# A nanobody against an archaeal GyrI-like protein

The target is a GyrI-like small molecule binding domain-containing protein from a Methanophagales archaeon: MKLAESGEVKVKTTKPQEVAFAVHKGSYQKLGEVFGKLVQWMEENRYAIVGPSVTVCYNDPHTTPEEELVSECQFPVRKRR

The starting nanobody: QVQLQESGGGLVQAGGSLRLSCAASGSIREILYSGWYRQAPGKEREQVAGITNDDTTYYADSVKGRFTISRDNDTVYLQMNSLKPEDTAVYYCAAIVLPAERRYDVGDYWGQGTQVTVSS

Co-folded model of the target and the binder:
Amino acid sequence: MKLAESGEVKVKTTKPQEVAFAVHKGSYQKLGEVFGKLVQWMEENRYAIVGPSVTVCYNDPHTTPEEELVSECQFPVRKRR
Amino acid sequence: QVQLQESGGGLVQAGGSLRLSCAASGSIREILYSGWYRQAPGKEREQVAGITNDDTTYYADSVKGRFTISRDNDTVYLQMNSLKPEDTAVYYCAAIVLPAERRYDVGDYWGQGTQVTVSS
């Protein structure tokens, strides 16, 4: 795989990718539990993790009360046979 | 600032064992999730094992029964047994971290990688 040079900004198109995900409302300190439940669900439903996790932050933690934070934890997955 | 440093890679004969370590340093409040990824030449990077801050573990099918992920404080380990030539790759640790100095900013951090080479 050819990596871009440090500091270089480029455009690329990625393939569609299935993700297992969970939305969380509340403190980021609880995200470990969210990831744990997500991983447990994937094991039970025979999904393989095929790439890095992603955390999507839907609102700004500097201006949003902790209890109103909304985030989404994702793992890219493929169904095991 | 959070940094991850892998160690423990090297050359080993097929059937052998290696133990990888990933030490996290910097301003860390909590490591929420840690994973070990690998990338062989010409292949996509794949996660081989993961562990949460409540010790739930995950393994790729290709390594189940042979690899064990564990953690102790801010260090994550990957015990690799019964190694095969197809396990040859650069192994990276990655972590989802809640830094102490910016308690509301979740970050995804990666190490620089450690080479594992399994000879037949």
């Amino acid at each position: 795989m050819k990596l871009a040079e440090s500091g270089e900004v480029k455009v690329k198109t990625t393939k569609p990718q299935e993700v297992a995900f969970a939305v969380h409302k509340g403190s980021y300190q609880k995200l470990g539990e969210v990831f744990g439940k997500l991983v447990q669900w994937m094991e039970e439903n025979r999904y393989a993790i095929v790439g890095p996790s992603v955390t999507v932050c839907y609102n700004d933690p500097h201006t949003t009360p902790e209890e109103e934070l909304v985030s989404e934890c994702q793992f890219p997955v493929r169904k095991r046979r | 600032q959070v940094q991850l440093q892998e160690s423990g890679g090297g050359l080993v004969q097929a059937g052998g064992s290696l133990r990888l370590s990933c030490a996290a340093s910097g301003s860390i409040r909590e490591i929420l999730y840690s994973g070990w990824y690998r990338q062989a030449p010409g292949k996509e990077r794949e996660q081989v094992a993961g562990i949460t801050n409540d010790d739930t573990t995950y393994y790729a099918d290709s390594v189940k029964g042979r690899f064990t992920i564990s953690r102790d404080n801010d260090t994550v380990y990957l015990q690799m047994n019964s190694l095969k030539p197809e396990d040859t790759a650069v192994y990276y640790c990655a972590a989802i971290v809640l830094p102490a100095e910016r308690r509301y900013d979740v970050g995804d951090y990666w190490g620089q990688g450690t080479q594992v080479t399994v000879s037949s």

The site combines a helical stretch of the target, including Y28, F35 and V39, with strand residues such as I49 and F75 and loop residues such as P52 and P61. Numbering runs sequentially along each chain and follows no antibody scheme. Every structure here is a model, and every effect on binding is computed from those models, not measured. Each round applies swaps to the parent sequence, the best design so far.

## CDR1 and the target helix

Round 1 swaps Y to S at position 33 and T to Y at position 57. Binder Y33 rests on target F35, while T57 has no steady contact. Per the model, the pair probably lowers affinity. No reliable pose emerges, perhaps because serine is too small to cover F35.

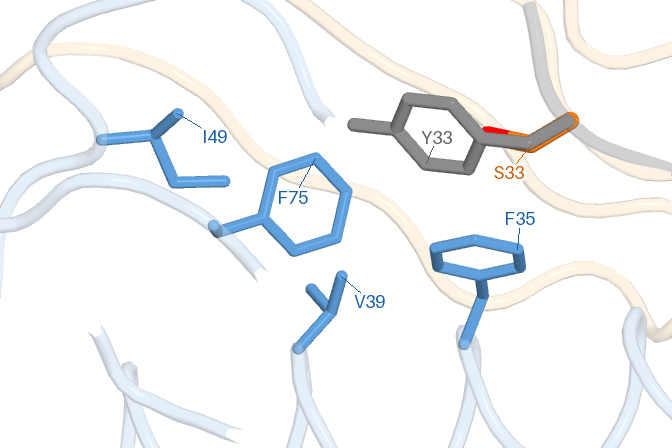
Y to S at position 33 near target F35 and V39, with the old side chain gray, the new one orange and target residues blue. In every panel, a dashed line is a polar contact in that particular model; the text counts only contacts that most of the models share.

Round 2 pairs Y to S at position 33 with R to A at position 102, which only brushes target H62. Predicted binding is much reduced, and the pose is again uncertain. The missing ring over F35 is the common suspect, although the second swap may matter too.

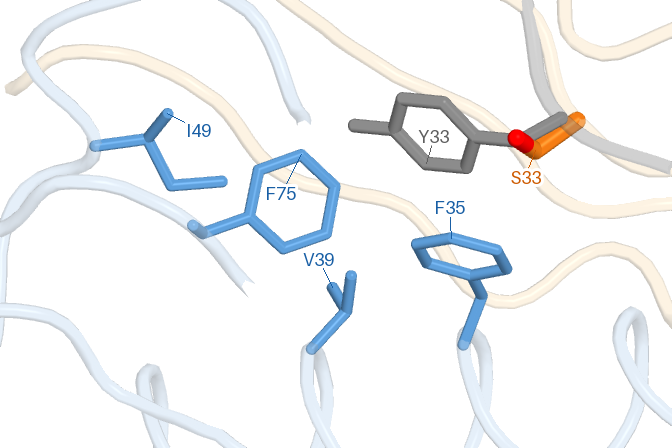
Y to S at position 33, overlaid on the parent pose near target F35 and F75.

Round 3 swaps R to N at position 29, Y to K at 33, T to V at 57 and I to V at 96. Binder Y33 and I96 both lie against target F35, R29 grazes target Q29, and T57 is free. The computed outcome is a large loss, with no dependable pose. A charge and a shorter side chain plausibly make poor partners for a phenyl ring.

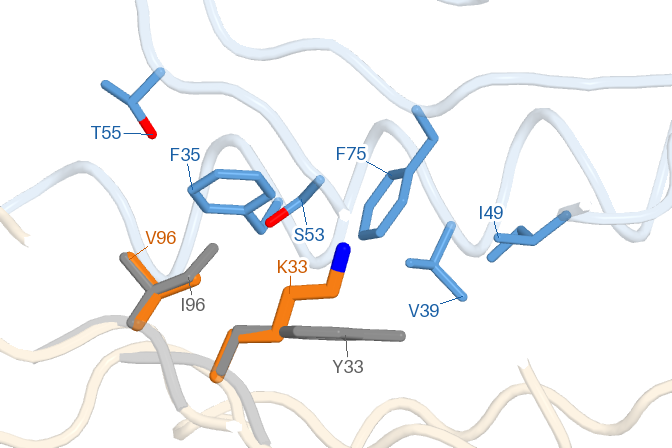
Y to K at position 33 and I to V at 96, overlaid on the parent pose around target F35.

Round 4 swaps R to N at position 29, Y to S at 33, Y to R at 58 and L to W at 98. Binder Y33 meets target F35, Y58 meets V39, and L98 meets Q29, which R29 also skims. With these swaps, the nanobody becomes a much weaker binder in the model. It finds no settled placement, and with three packing residues changed, none can be singled out.

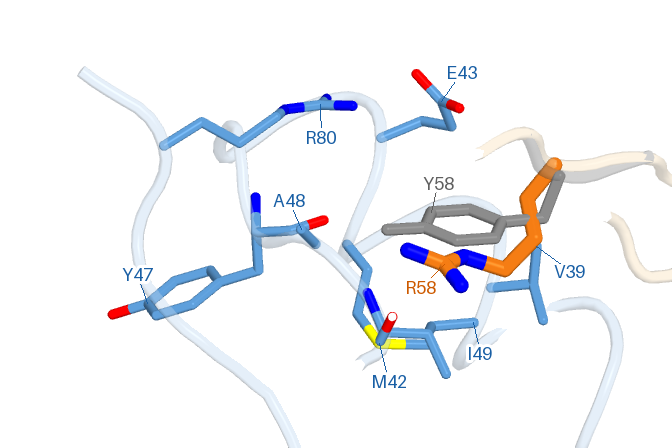
Y to R at position 58, overlaid on the parent pose near target V39 and E43.

Round 5 swaps L to R at position 32, L to Y at 98 and R to H at 103. Binder L32 lightly touches target Y28, Q29, L31 and G32, L98 leans on Q29, and R103 has no steady partner. The model suggests a sharp drop in affinity and offers no trustworthy pose. Two larger side chains may crowd this end of the helix.

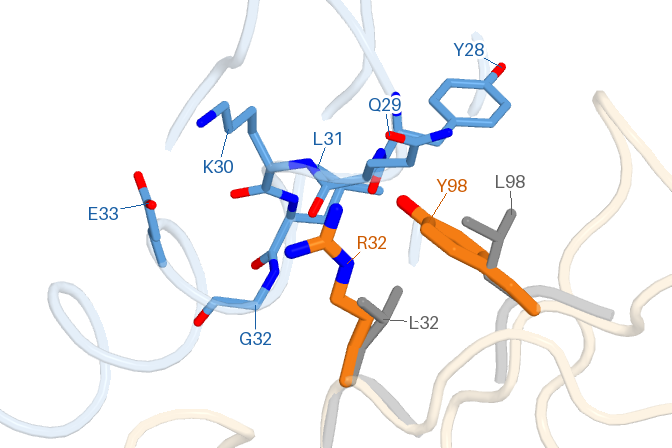
L to R at position 32 and L to Y at 98, overlaid on the parent pose near target Y28, Q29 and G32.

## CDR1, CDR3 and the target's P61 loop

Round 6 swaps Y to F at position 33, over target F35, and R to K at the unengaged position 103. Predicted binding is about unchanged, so the parent sequence stays. Binder F33 covers target F35 and V39, K103 grazes P61 and H62, and binder V106 picks up T55. The ring at position 33 appears to matter more than its hydroxyl.

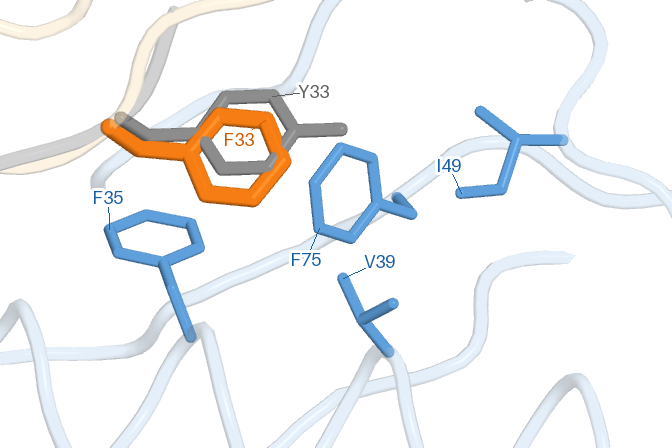
Y to F at position 33 beside target F35 and V39.

Round 7 swaps L to D at position 32, which skims the target helix, and R to I at 103, which has no lasting contact. The modelled result is a large loss, without a credible pose. Such sparse contacts explain little, though desolvating an aspartate against the helix could be costly.

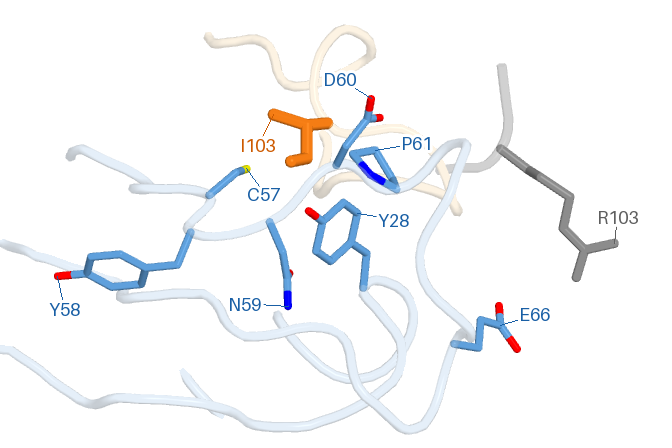
R to I at position 103, overlaid on the parent pose near target Y28 and P61.

Round 8 swaps Y to G at position 33, N to H at 53 and Y to F at 104. Binder Y33 sits on target F35, N53 brushes G32, and Y104 sits on P61. Together these yield what is predicted to be a far weaker binder, with no clear pose. Glycine leaves nothing to cover F35, a likely cost that the other swaps may compound.

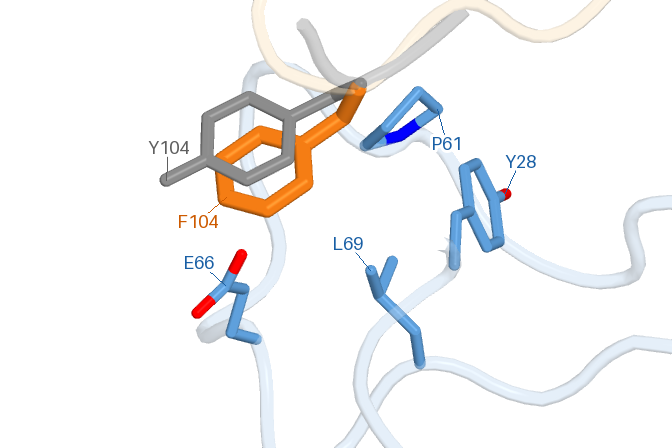
Y to F at position 104, overlaid on the parent pose near target Y28 and P61.

## Position 58 and the CDR3 contacts

Round 9 swaps Y to K at position 58 and V to F at 106. The old residues contact target V39 and Y28, respectively. Per the model, affinity probably falls steeply, and the placement is unreliable. Lysine may suit the nonpolar V39 poorly, or the new ring may be too bulky.

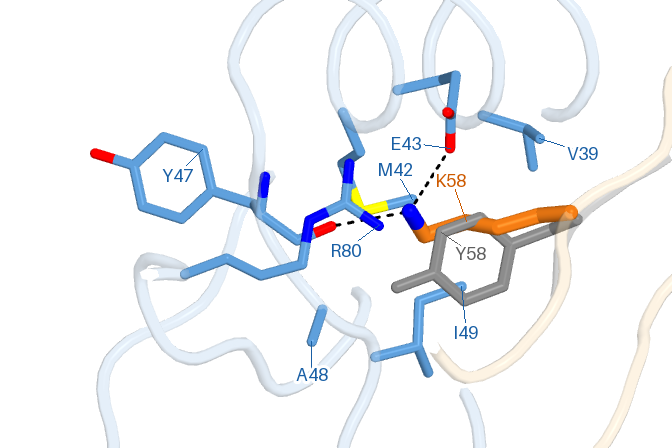
Y to K at position 58 near target V39, E43 and I49.

Round 10 swaps Y to F at position 58, I to L at 96, P to L at 99 and D to Y at 105. Binder Y58 contacts target V39, I96 contacts F35, P99 is free, and D105 skims Y28 and P61. Predicted binding improves, and this becomes the parent sequence.

Binder F58 now spans target G36, V39, Q40 and E43, L96 reaches L31 as well as F35, and Y105 lies on P61 and H62. L99 stays free. Binder Y33 adds target V39, Q47 forms a backbone-to-backbone hydrogen bond with I49, and D108 bonds to the T55 backbone. Broader packing probably helps, but the four swaps share the credit.

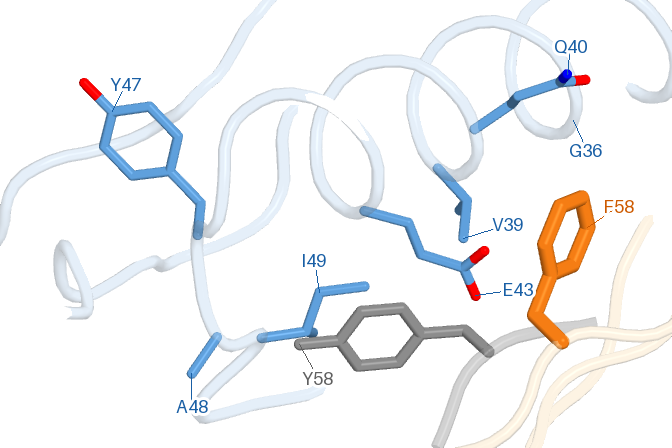
Y to F at position 58 beside target G36, V39, Q40 and E43.

Round 11 swaps E to D at position 30, which has no steady contact, and Y to R at 105, which lies on target P61 and H62. The computed outcome is an improvement, and both swaps carry forward. Binder D30 remains unengaged and R105 keeps only H62, so the contacts do not explain the gain.

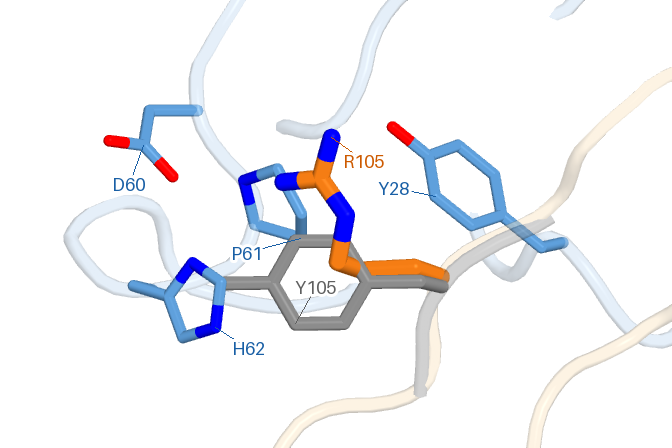
Y to R at position 105 near target P61 and H62.

Round 12 swaps F to L at position 58, L to I at 96, R to S at 105 and V to F at 106. Binder F58 covers target G36, V39 and Q40, L96 meets L31 and F35, R105 meets H62, and V106 meets Y28 and L31. Once these are introduced, the nanobody is expected to bind far more weakly.

Binder L58 keeps only target V39, I96 trades L31 for F75, and S105 loses contact. F106 adds T55 and C57, and binder Y104 and D108 also gain packing. However, framework Y37 comes away from target G51 and P52, and E44 from V50. Extra CDR3 packing apparently cannot offset the losses elsewhere.

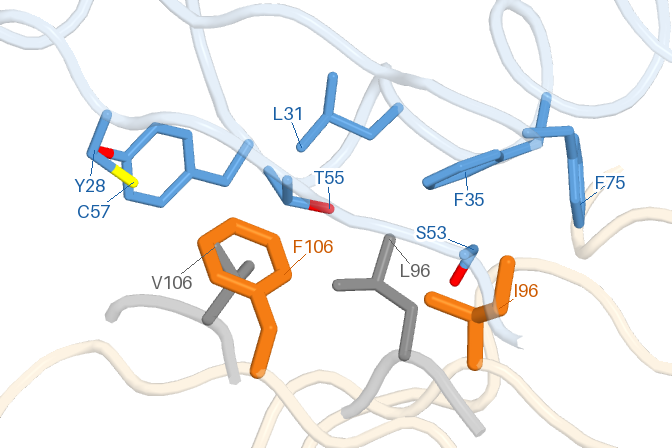
V to F at position 106 and L to I at 96 among target Y28, L31, F35 and T55.

## CDR2 along the helix

Round 13 swaps T to N at position 52, D to E at 54 and D to S at 108. Binder T52 grazes target G32 and G36, D54 is free, and D108 hydrogen-bonds to S53 and T55 while resting on V54. The model indicates higher affinity, and all three swaps enter the parent sequence.

Binder N52 lies against both glycines and hydrogen-bonds to the G32 backbone, which is accessible because glycine has no side chain. E54 contacts target E33 despite their like charges, and S108 only brushes S53. Binder L32 and T56 settle onto the helix, and Y37 bonds to the G51 backbone. Y37 gives up P52, and F58 gives up G36 and Q40. The closer fit at the glycines may outweigh the lost bonds, though no swap is isolated.

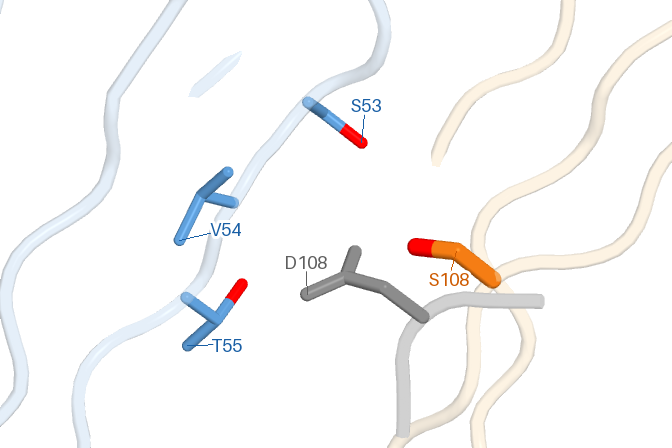
D to S at position 108 beside target S53, V54 and T55.

Round 14 swaps N to T at position 52, the partner of target G32 and G36, and F to Y at 58, now against V39, E43 and I49. Predicted binding is reduced. The pose shifts: binder T52 hydrogen-bonds to target E33 instead of the G32 backbone, and Y58 moves to G36 and Q40. Binder Y33 gains G36 but loses V39 and F75, so the new position probably buries less nonpolar surface.

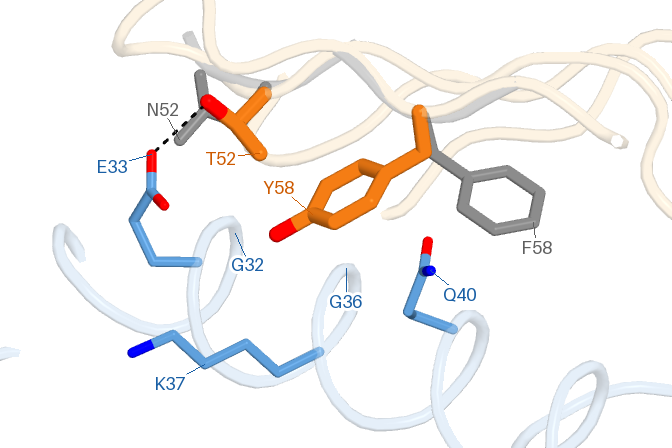
F to Y at position 58 and N to T at 52, with the parent overlaid on the new pose near target G32, E33, G36 and Q40.

## The F35 patch and its surroundings

Round 15 swaps L to F at position 32, Y to R at 33 and L to Q at 98. Binder L32 contacts target G32, Y33 contacts F35, V39 and F75, and L98 contacts Q29. The predicted outcome is a large loss, with the pose unresolved. Placing arginine among three nonpolar residues is a plausible cause.

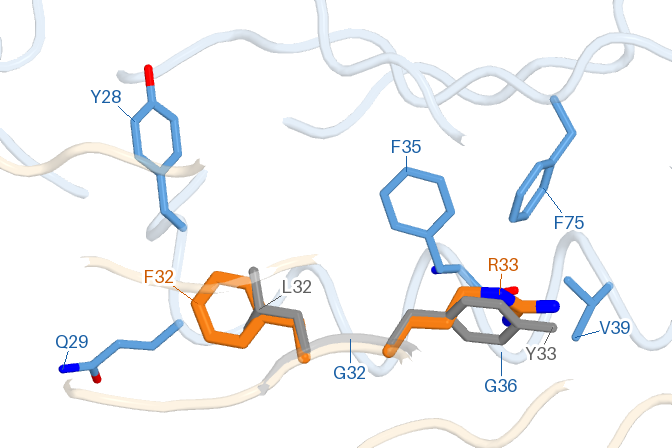
Y to R at position 33 and L to F at 32, overlaid on the parent pose near target G32, F35 and V39.

Round 16 swaps Y to F at position 33, N to S at 52, L to W at 96 and Y to F at 104. Binder Y33 and L96 share target F35, N52 bonds to G32, and Y104 skims Y28 and P61. The result is modelled as a much weaker binder with no firm pose. Since F33 is tolerated in round 6, tryptophan's bulk or the loss of N52 seems more suspect.

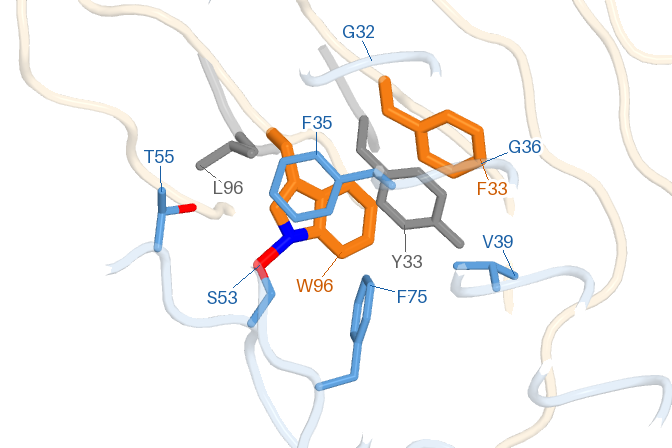
Y to F at position 33 and L to W at 96 around target F35 and F75.

Round 17 swaps R to N at position 29, T to E at 57 and L to R at 96. Binder R29 grazes target Q29, T57 grazes V39, Q40 and E43, and L96 rests on F35. Per the model, affinity probably drops sharply, and no convincing pose appears. Arginine would bring charge to F35, and glutamate could repel target E43.

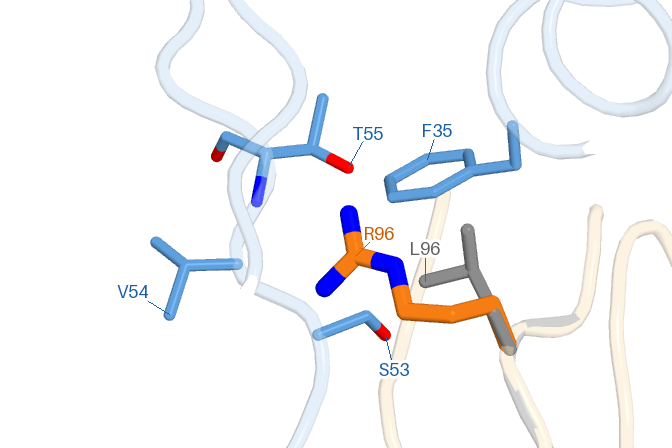
L to R at position 96, overlaid on the parent pose near target F35 and T55.

Round 18 swaps F to Y at position 58, against target V39, E43 and I49, and S to L at 108, which brushes S53. Predicted binding is greatly reduced, and the placement is uncertain. Both returns to Y58 fare worse, hinting that its hydroxyl fits poorly here, but each comes with a second swap.

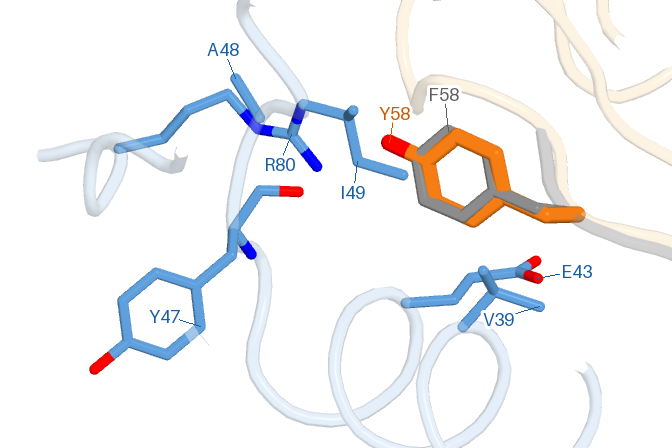
F to Y at position 58, overlaid on the parent pose near target V39, E43 and I49.

## What this target wants

The best design comes from round 13 and also carries the swaps of rounds 10 and 11: QVQLQESGGGLVQAGGSLRLSCAASGSIRDILYSGWYRQAPGKEREQVAGINNEDTTFYADSVKGRFTISRDNDTVYLQMNSLKPEDTAVYYCAALVLLAERRYRVGSYWGQGTQVTVSS

Its modelled interface is confident, and it is predicted to bind far better than the starting nanobody.

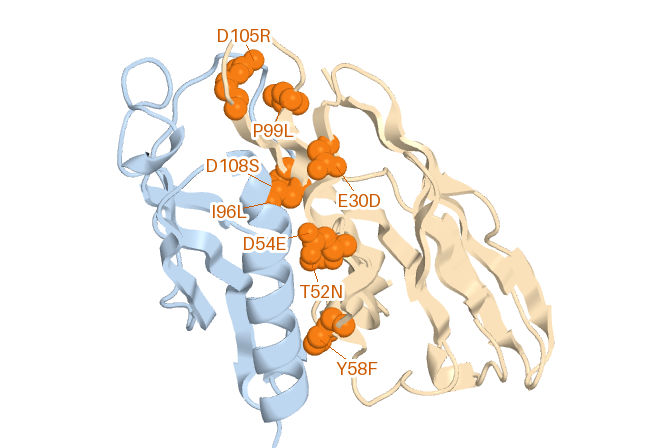
The final complex, with the target pale blue, the binder pale orange and side chains that differ from the start as orange spheres.

The predictions favor a nonpolar center: an aromatic ring at binder position 33 over target F35, V39 and F75, leucine at 96 against F35, and phenylalanine at 58 against V39, E43 and I49. Along the helix, they favor binder N52 bonding to the target G32 backbone, with L32, T56, L98 and V106 supplying modestly sized packing groups.

The unchanged framework also contributes. Binder Y37 and Q47 hydrogen-bond to the backbone of target G51 and I49, and W110 rests on P52. Around the edge, binder E44, E46, D61 and K64 form salt bridges with target R78, R80, R46 and E43, respectively.

The predictions disfavor small or charged residues at binder position 33, charges at 32, 58 and 96, and large rings at 96, 98 and 106. These swaps all come in combinations, so the overall pattern is firmer than the verdict on any one residue.